Engineer: The target is an RNA-binding S4 domain-containing protein from an unclassified Sphingorhabdus, possibly just one domain of it: MRIDKLLFFLRFAKSRTLAQNWAETGHIRVNGRRVEKGSLPIAIGDVITLPIGDAVVSFKLLSMPIRRGPANEVKLCYQLMA

The starting binder is a nanobody of 125 residues: EVQLVESGGGLVQPGGSLRLSCAASGFTSGLSGSAWFRQAPGKEREGVSGIIRSDGSTYYADSVKGRFTISSDNAKNTVYLQMNSLRPEDTAVYYCARALIIDGDLLDPDQYAYWGKGTLVTVSS

The two are predicted to dock like this:
């Protein structure tokens, strides 16, 4: 799944366009590497890092979300990391 | 993981007051929104009040406006609901909820990933 779609489905971004902009402007890391394209494919087990409010959030992808569901559903697809 | 624990529920007479507390533990620094929901017997869960961490903006359901006040202590990761002028129709289980991202209606339960177990408020003579 593309990182921009993933962030939208997981409710980290309110739109795919916002997620794409974050990726293209260097705000996102995947497995420690800076992302340059919203089209970057993400695999289960990848670690994604992005700014959320005044914090930096890292998570590990555990499963692929099938839709932009309620937050309490989609949170089961990832594990927050310290 | 995020854990939420509500406290402060109980039995109170009409016109009385209660203060609910919701303490969060675990990963809390990325949580951008908090809300209280309630569910009375035989009714759907409804939003009561919400607060945004970054600017302190608040929202209230019409049924509680002017009687209830939401507040937060971000240093203690705790959100409060001061409930004044309580009525029998305020009887419900009250749930605390927290969200990483708020991108819509503060009282939409789909915004909230983390939920407490609830605390019972009974308003009765």
């Amino acid at each position: 799944m593309r990182i921009d779609k993933l962030l939208f489905f997981l409710r980290f971004a309110k739109s795919r366009t916002l997620a794409q902009n974050w990726a293209e402007t260097g705000h996102i890391r995947v497995n420690g590497r800076r992302v340059e394209k919203g089209s970057l494919p993400i695999a289960i087990g990848d670690v994604i890092t992005l700014p959320i409010g005044d914090a930096v959030v890292s998570f590990k992808l555990l499963s692929m979300p099938i839709r932009r569901g309620p937050a309490n559903e989609v949170k089961l697809c990832y594990q927050l990391m310290a | 993981e995020v854990q939420l624990v509500e406290s402060g529920g109980g039995l109170v007479q009409p016109g009385g007051s209660l203060r609910l507390s919701c303490a969060a533990s675990g990963f809390t620094s990325g949580l951008s929104g908090s809300a209280w929901f309630r569910q009375a017997p035989g009714k759907e869960r409804e939003g009561v009040s919400g607060i945004i961490r970054s600017d302190g903006s608040t929202y209230y359901a019409d049924s509680v406006k002017g009687r209830f006040t939401i507040s937060s202590d971000n240093a203690k990761n705790t959100v409060y609901l001061q409930m004044n002028s309580l009525r029998p129709e305020d009887t419900a289980v009250y749930y605390c909820a927290r969200a990483l991202i708020i991108d819509g209606d503060l009282l939409d339960p789909d915004q909230y990933a983390y939920w407490g177990k609830g605390t019972l408020v009974t308003v009765s003579s």

Where do they meet?

Analyst: Numbering runs sequentially along each chain, not by an antibody scheme. In the binder's CDR1, Phe27 rests on target strand residues Val57 and Leu80. In CDR3, Leu100 and Ile101 cover a hydrophobic patch of target Phe12, Ile52 and Leu80, and Asp103 forms a salt bridge with target Arg68. Binder Asp110, Ala113 and Tyr114 lie along target Pro70, Ala71 and Lys75, where a loop enters a helix. All structures and binding changes here are computed predictions, not laboratory measurements.

Engineer: What does Ile101→Val do to the binder?

Analyst: Ile101 sits against target Phe12 and Ile52. The mutant is predicted to bind more tightly and becomes the working design. Valine keeps both contacts, so the smaller branched side chain may simply fit more comfortably.

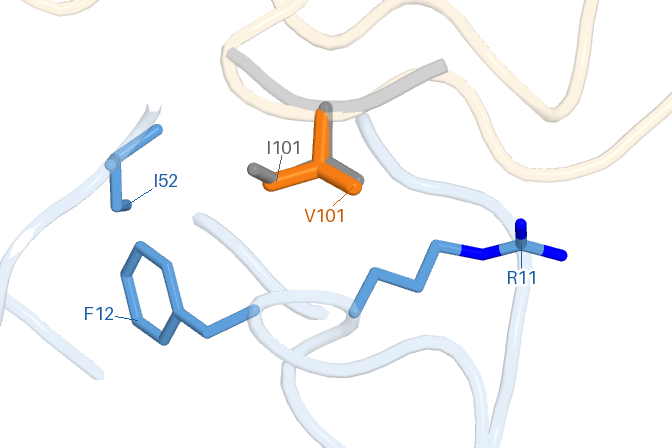
Ile101→Val, with the old side chain gray, the new one orange, and target Arg11, Phe12 and Ile52 blue. These views use one predicted model apiece and draw its polar contacts as dashes; only those that persist from model to model count as bonds in the text.

Engineer: And Val101→Thr with Ile102→Met?

Analyst: Val101 touches target Phe12 and Ile52, while Ile102 has no stable contact. This pair is predicted to bind more weakly. Threonine keeps both partners and adds a hydrogen bond to the backbone of target Arg11; methionine gains nothing. A hydroxyl may be costly on a greasy patch, but either change could be responsible.

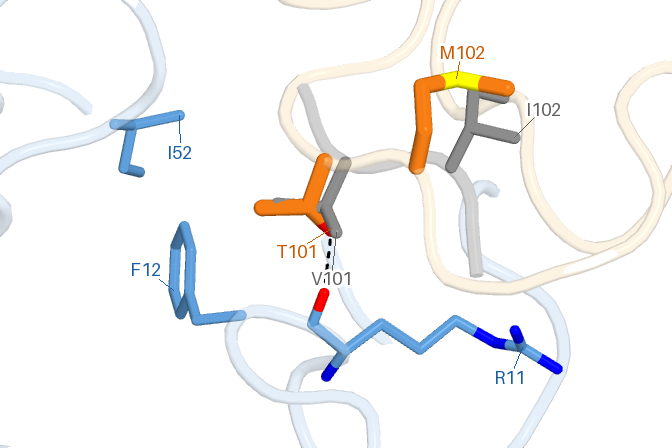
Val101→Thr and Ile102→Met, with target Arg11, Phe12 and Ile52.

Engineer: What about Tyr112→Leu?

Analyst: Tyr112 only grazes target Ala71 and Asn72. Predicted binding is weaker, so tyrosine stays. Leucine grazes the same residues, but binder Leu100 loses target Leu80, suggesting that the ring helps hold CDR3 in shape.

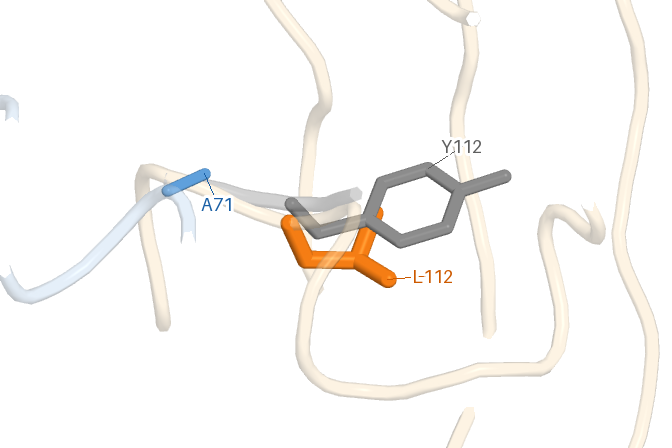
Tyr112→Leu beside target Ala71.

Engineer: How does Tyr114→Ser fare?

Analyst: Tyr114 lies against target Lys75. With serine, the nanobody is expected to bind more weakly. The short side chain hardly reaches the lysine, and binder Leu100 loses a contact with target Tyr78, though Phe27 gains target Met81. A broad ring probably covers the lysine's hydrocarbon stem better.

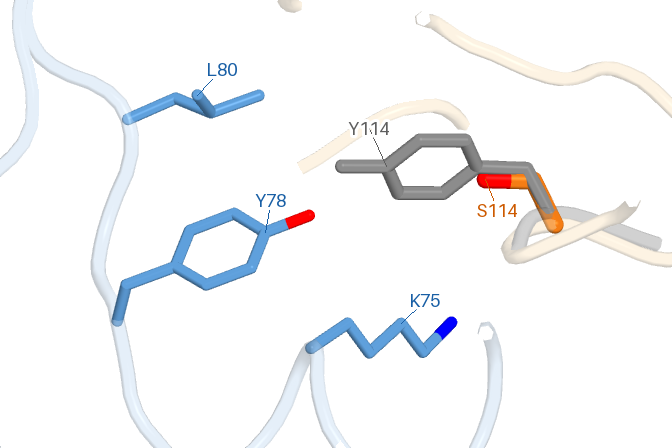
Tyr114→Ser with target Lys75, Tyr78 and Leu80.

Engineer: What happens with Gln111→Trp?

Analyst: Gln111 brushes target Arg11 and Ala71. The prediction is weaker binding. Tryptophan makes only glancing contact with those two and target Arg68, while the salt bridge from binder Asp103 switches from Arg68 to target Lys14. The bulk may disturb this charged region without adding useful packing.

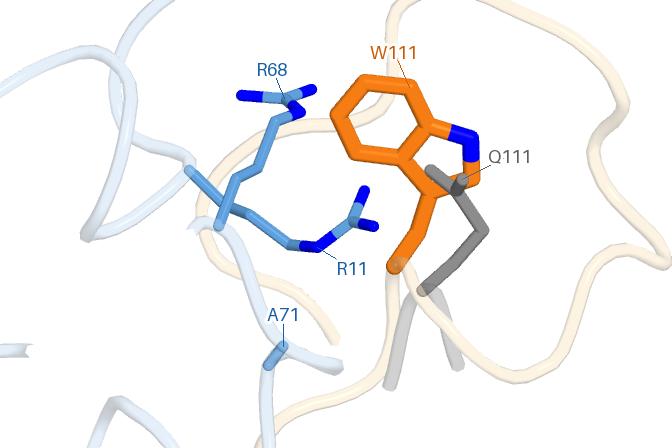
Gln111→Trp near target Arg11, Arg68 and Ala71.

Engineer: And Leu31→Phe together with Val101→Phe?

Analyst: Leu31 has no lasting contact, and Val101 meets target Phe12 and Ile52. The mutant is predicted to bind more weakly. Phe31 finds no partner, and Phe101 keeps only target Phe12. The ring may be too large for the space valine fills, although the two changes cannot be separated.

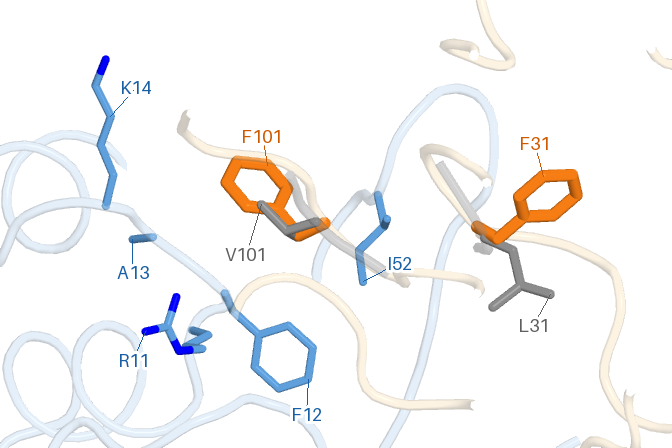
Val101→Phe and Leu31→Phe, with target Arg11, Phe12, Ala13, Lys14 and Ile52.

Engineer: What about Ser29→Arg?

Analyst: Ser29 just reaches target Ala55. Arginine gives tighter predicted binding and joins Val101 in the working design. It lies against Ala55 and hydrogen-bonds to the backbone of target Val56, while binder Phe27 gains target Met81. Its length probably lets it deliver a donor to backbone that serine cannot reach.

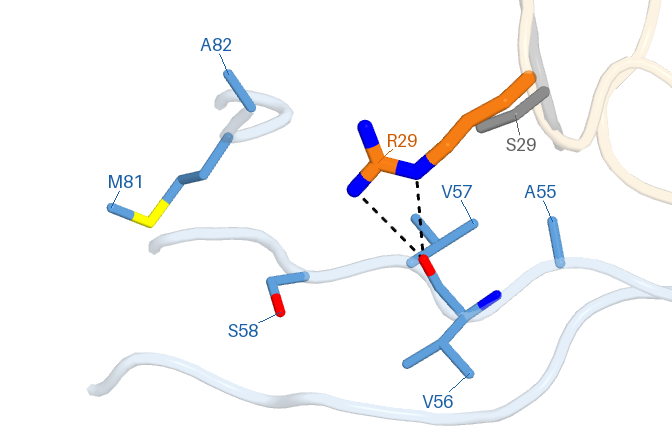
Ser29→Arg with target Ala55, Val56, Val57, Ser58, Met81 and Ala82.

Engineer: What does Ser32→Asn do?

Analyst: Ser32 makes no consistent contact with the target. Predicted binding is about the same, so the working design is unchanged. Asparagine has no partner either, and although binder Leu100 picks up target Ile52, that brings no evident benefit.

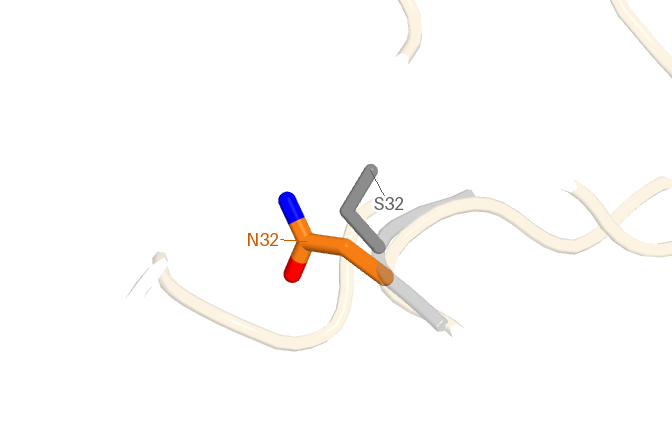
Ser32→Asn, with no target residue close enough to draw.

Engineer: How about Phe27→Pro with Ala113→Ile?

Analyst: Phe27 covers target Val57, Leu80 and Met81. Ala113 nestles against target Ala71 and Lys75, its backbone hydrogen-bonded to the lysine. This mutant is predicted to bind far more weakly. Proline loses the ring's contacts, and isoleucine keeps Ala71 and the hydrogen bond but no longer packs against Lys75. Binder Arg29, Leu100 and Tyr114 also lose their holds on target Val56, Leu80 and Lys75, respectively. Both loops seem unsettled, and either change could contribute.

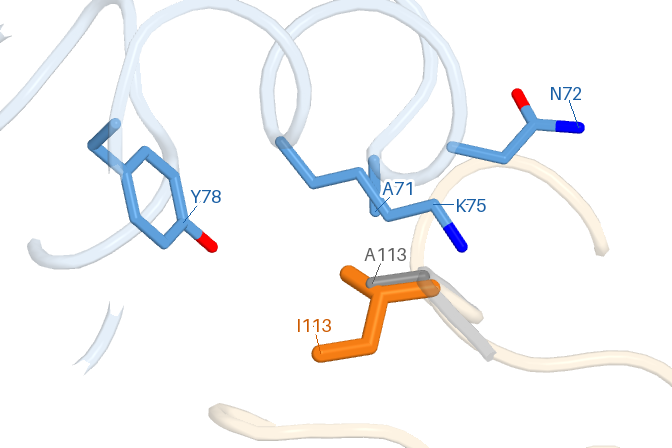
Ala113→Ile with target Ala71, Asn72, Lys75 and Tyr78.

Engineer: And Ala113→Tyr on its own?

Analyst: It replaces that same methyl group beside target Ala71 and Lys75. Binding is predicted to be far weaker. The nanobody can no longer be placed reliably, so there are no new contacts to describe. A likely reading is that a ring has no room so close to the helix.

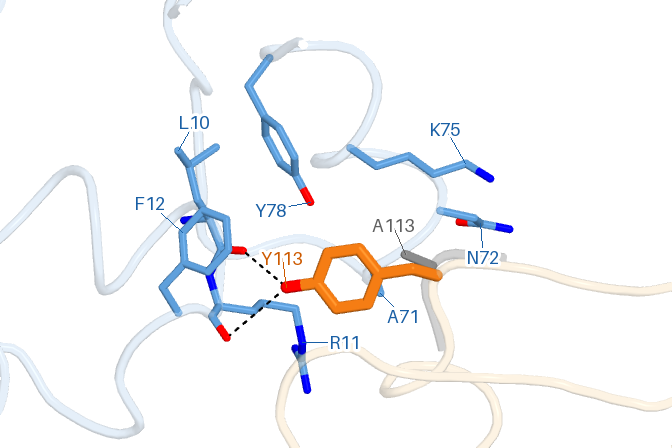
Ala113→Tyr with target residues including Phe12, Ala71, Asn72, Lys75 and Tyr78.

Engineer: What comes of Phe27→Leu?

Analyst: Phe27 spans target Val57, Leu80 and Met81. The mutant is expected to bind about as tightly, and phenylalanine stays. Leucine keeps Leu80 and Met81 and trades Val57 for target Ala82, so hydrophobic bulk seems to matter more here than aromaticity.

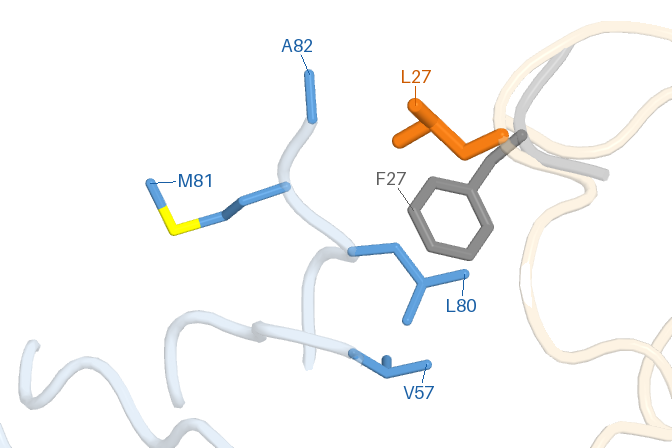
Phe27→Leu with target Val57, Leu80, Met81 and Ala82.

Engineer: And Leu100→Gly?

Analyst: Leu100 bridges target Phe12 and Leu80. Without its side chain, the nanobody is predicted to bind far more weakly. Glycine only skims target Ile52, binder Val101 loses that residue, and Arg29 comes off target Ala55. The change probably leaves a hollow in the hydrophobic centre and may loosen the loop too.

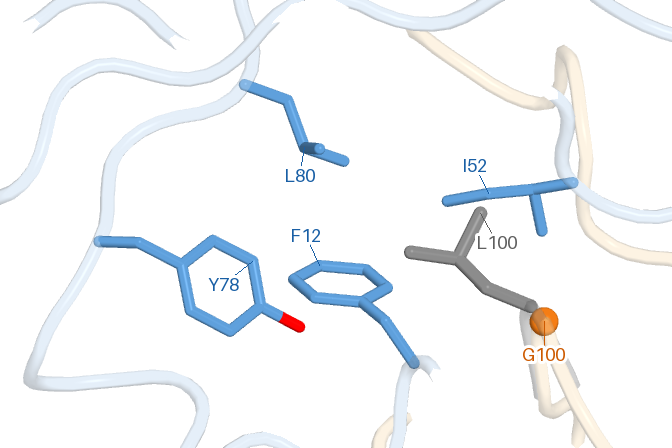
Leu100→Gly with target Phe12, Ile52, Tyr78 and Leu80.

Engineer: How does Tyr114→His compare with the working design?

Analyst: Tyr114 still leans on target Lys75. The histidine mutant is predicted to bind more weakly. Its smaller, more polar ring scarcely touches the lysine. As with serine, the likely trouble is too little surface to cover it.

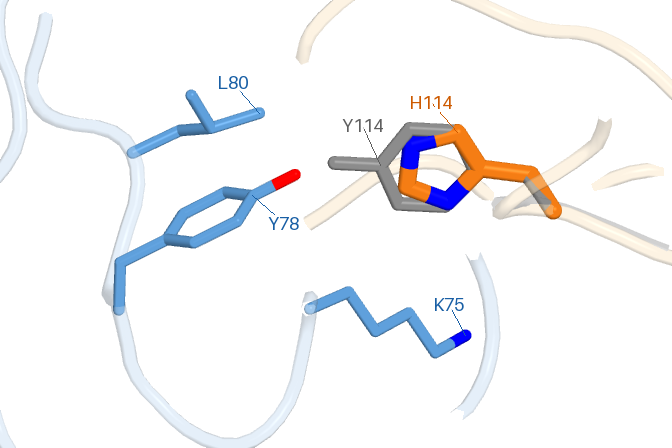
Tyr114→His with target Lys75, Tyr78 and Leu80.

Engineer: What about Ser32→Asn combined with Tyr114→Trp?

Analyst: Ser32 has no regular partner, and Tyr114 has target Lys75. The pair is predicted to bind more tightly, and both changes enter the working design. Tryptophan keeps Lys75 and extends to target Leu80. Asn32 remains unengaged, and binder Leu100 again gains target Ile52. Since Ser32→Asn alone made little difference, the larger ring is the likelier cause.

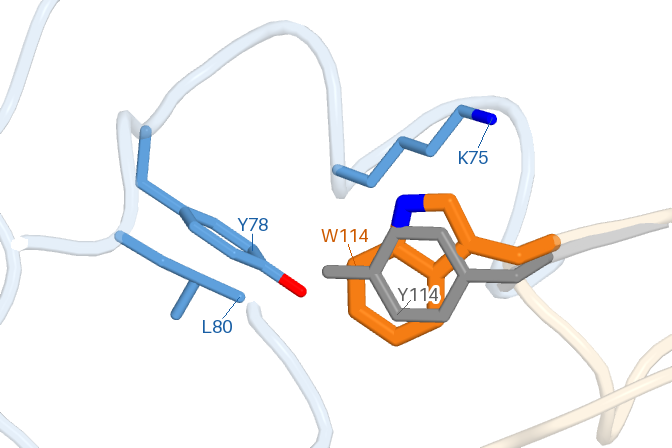
Tyr114→Trp with target Lys75, Tyr78 and Leu80.

Engineer: And Asp103→Phe with Ala113→Ser?

Analyst: Asp103 at this point forms salt bridges with target Arg11 and Arg68 and touches Lys14, while Ala113 sits on target Ala71 and Lys75. Far weaker binding is predicted. Serine preserves alanine's contacts, whereas phenylalanine gives up the salt bridges and lies on target Phe12, Ala13 and Lys14. Binder Arg29 loses its hydrogen bonds to target Val56 and Met81, Phe27 shifts from target Val57 to Ala82, and Leu100 gains target Tyr78. Removing the charge from a basic patch is a plausible cause, but serine's share is unknown.

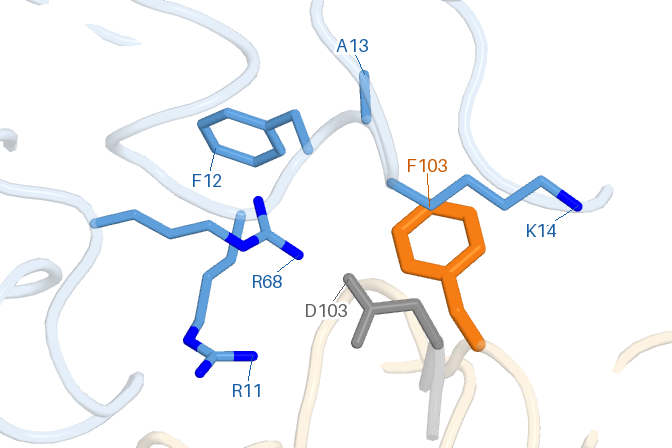
Asp103→Phe with target Arg11, Phe12, Ala13, Lys14 and Arg68.

Engineer: What does Ile52→Arg do, in the binder's own CDR2?

Analyst: This isoleucine has no persistent contact with the target. The mutant is predicted to bind more tightly and becomes the working design. Arginine has no such contact either, so the contacts do not explain the gain.

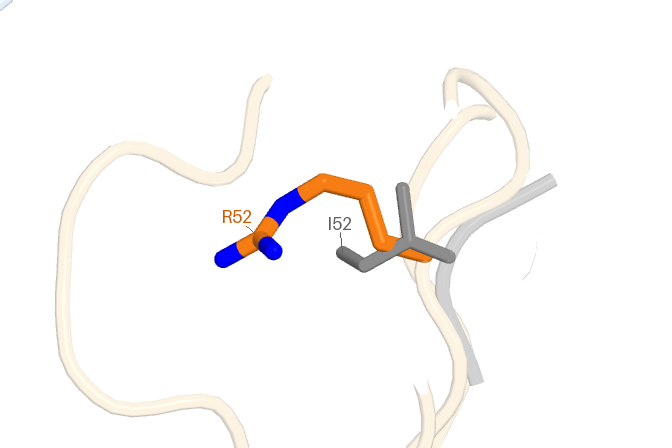
Binder Ile52→Arg, with no target residue near enough to draw.

Engineer: And Arg29→Phe?

Analyst: Arg29 rests on target Ala55 and hydrogen-bonds to the backbones of target Val56 and Met81. With phenylalanine, predicted binding weakens, so arginine stays. The ring moves onto target Val57 and Leu80, and binder Phe27 loses Val57. It apparently sacrifices the hydrogen bonds only to compete for surface already covered.

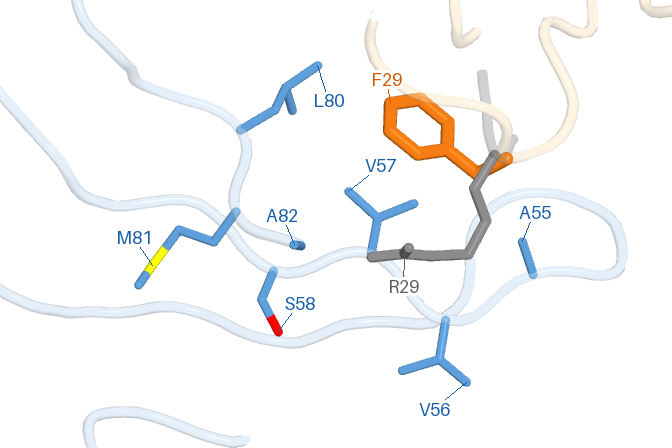
Arg29→Phe with target residues including Ala55, Val56, Val57, Leu80 and Met81.

Engineer: Which design comes out best overall?

Analyst: The one carrying Ser29→Arg, Ser32→Asn, Ile52→Arg, Ile101→Val and Tyr114→Trp: EVQLVESGGGLVQPGGSLRLSCAASGFTRGLNGSAWFRQAPGKEREGVSGIRRSDGSTYYADSVKGRFTISSDNAKNTVYLQMNSLRPEDTAVYYCARALVIDGDLLDPDQYAWWGKGTLVTVSS

It is predicted to bind far more tightly than the starting nanobody, with a confidently modelled interface. In that model, binder Arg53 forms a salt bridge with target Asp54, Leu100 covers target Phe12, Ile52 and Leu80, and Val101 retains just target Phe12.

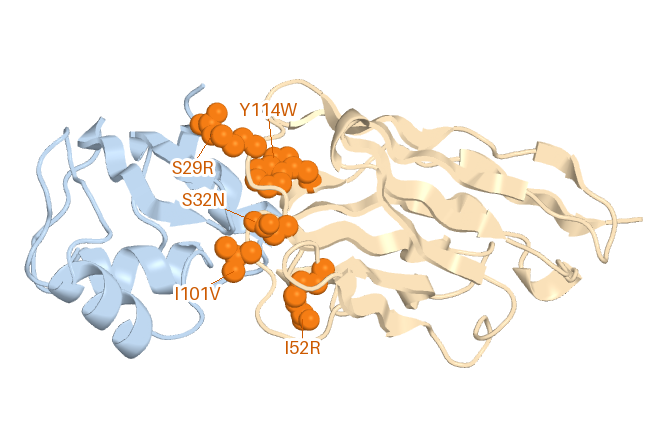
The whole final complex, with the target pale blue, the binder pale orange, and side chains that differ from the start as orange spheres.

Engineer: So what does this target want from a binder?

Analyst: The predictions favor a hydrophobic centre of well-matched size: leucine at binder position 100, compact valine at 101, and phenylalanine or leucine at 27 over target Leu80 and Met81. Along the helix, they favor small alanine at 113 and broad tryptophan at 114, reaching target Lys75 and Leu80, while binder Asp110 pairs backbone to backbone with target Ala71. Around that centre, they favor arginine at 29 for hydrogen bonds to the target's backbone, and probably aspartate at 103 facing target Arg68. Arginine at binder position 52 helps for reasons that remain unclear.

They argue against stripping the side chain from 100, putting bulk at 113, shrinking 114, or replacing the donor at 29 with a nonpolar ring. Polar or bulky residues at 101 also look unfavorable, though that evidence comes from paired changes. Even lightly engaged positions deserve care, since tryptophan at 111 and leucine at 112 each weaken predicted binding while altering contacts elsewhere in CDR3.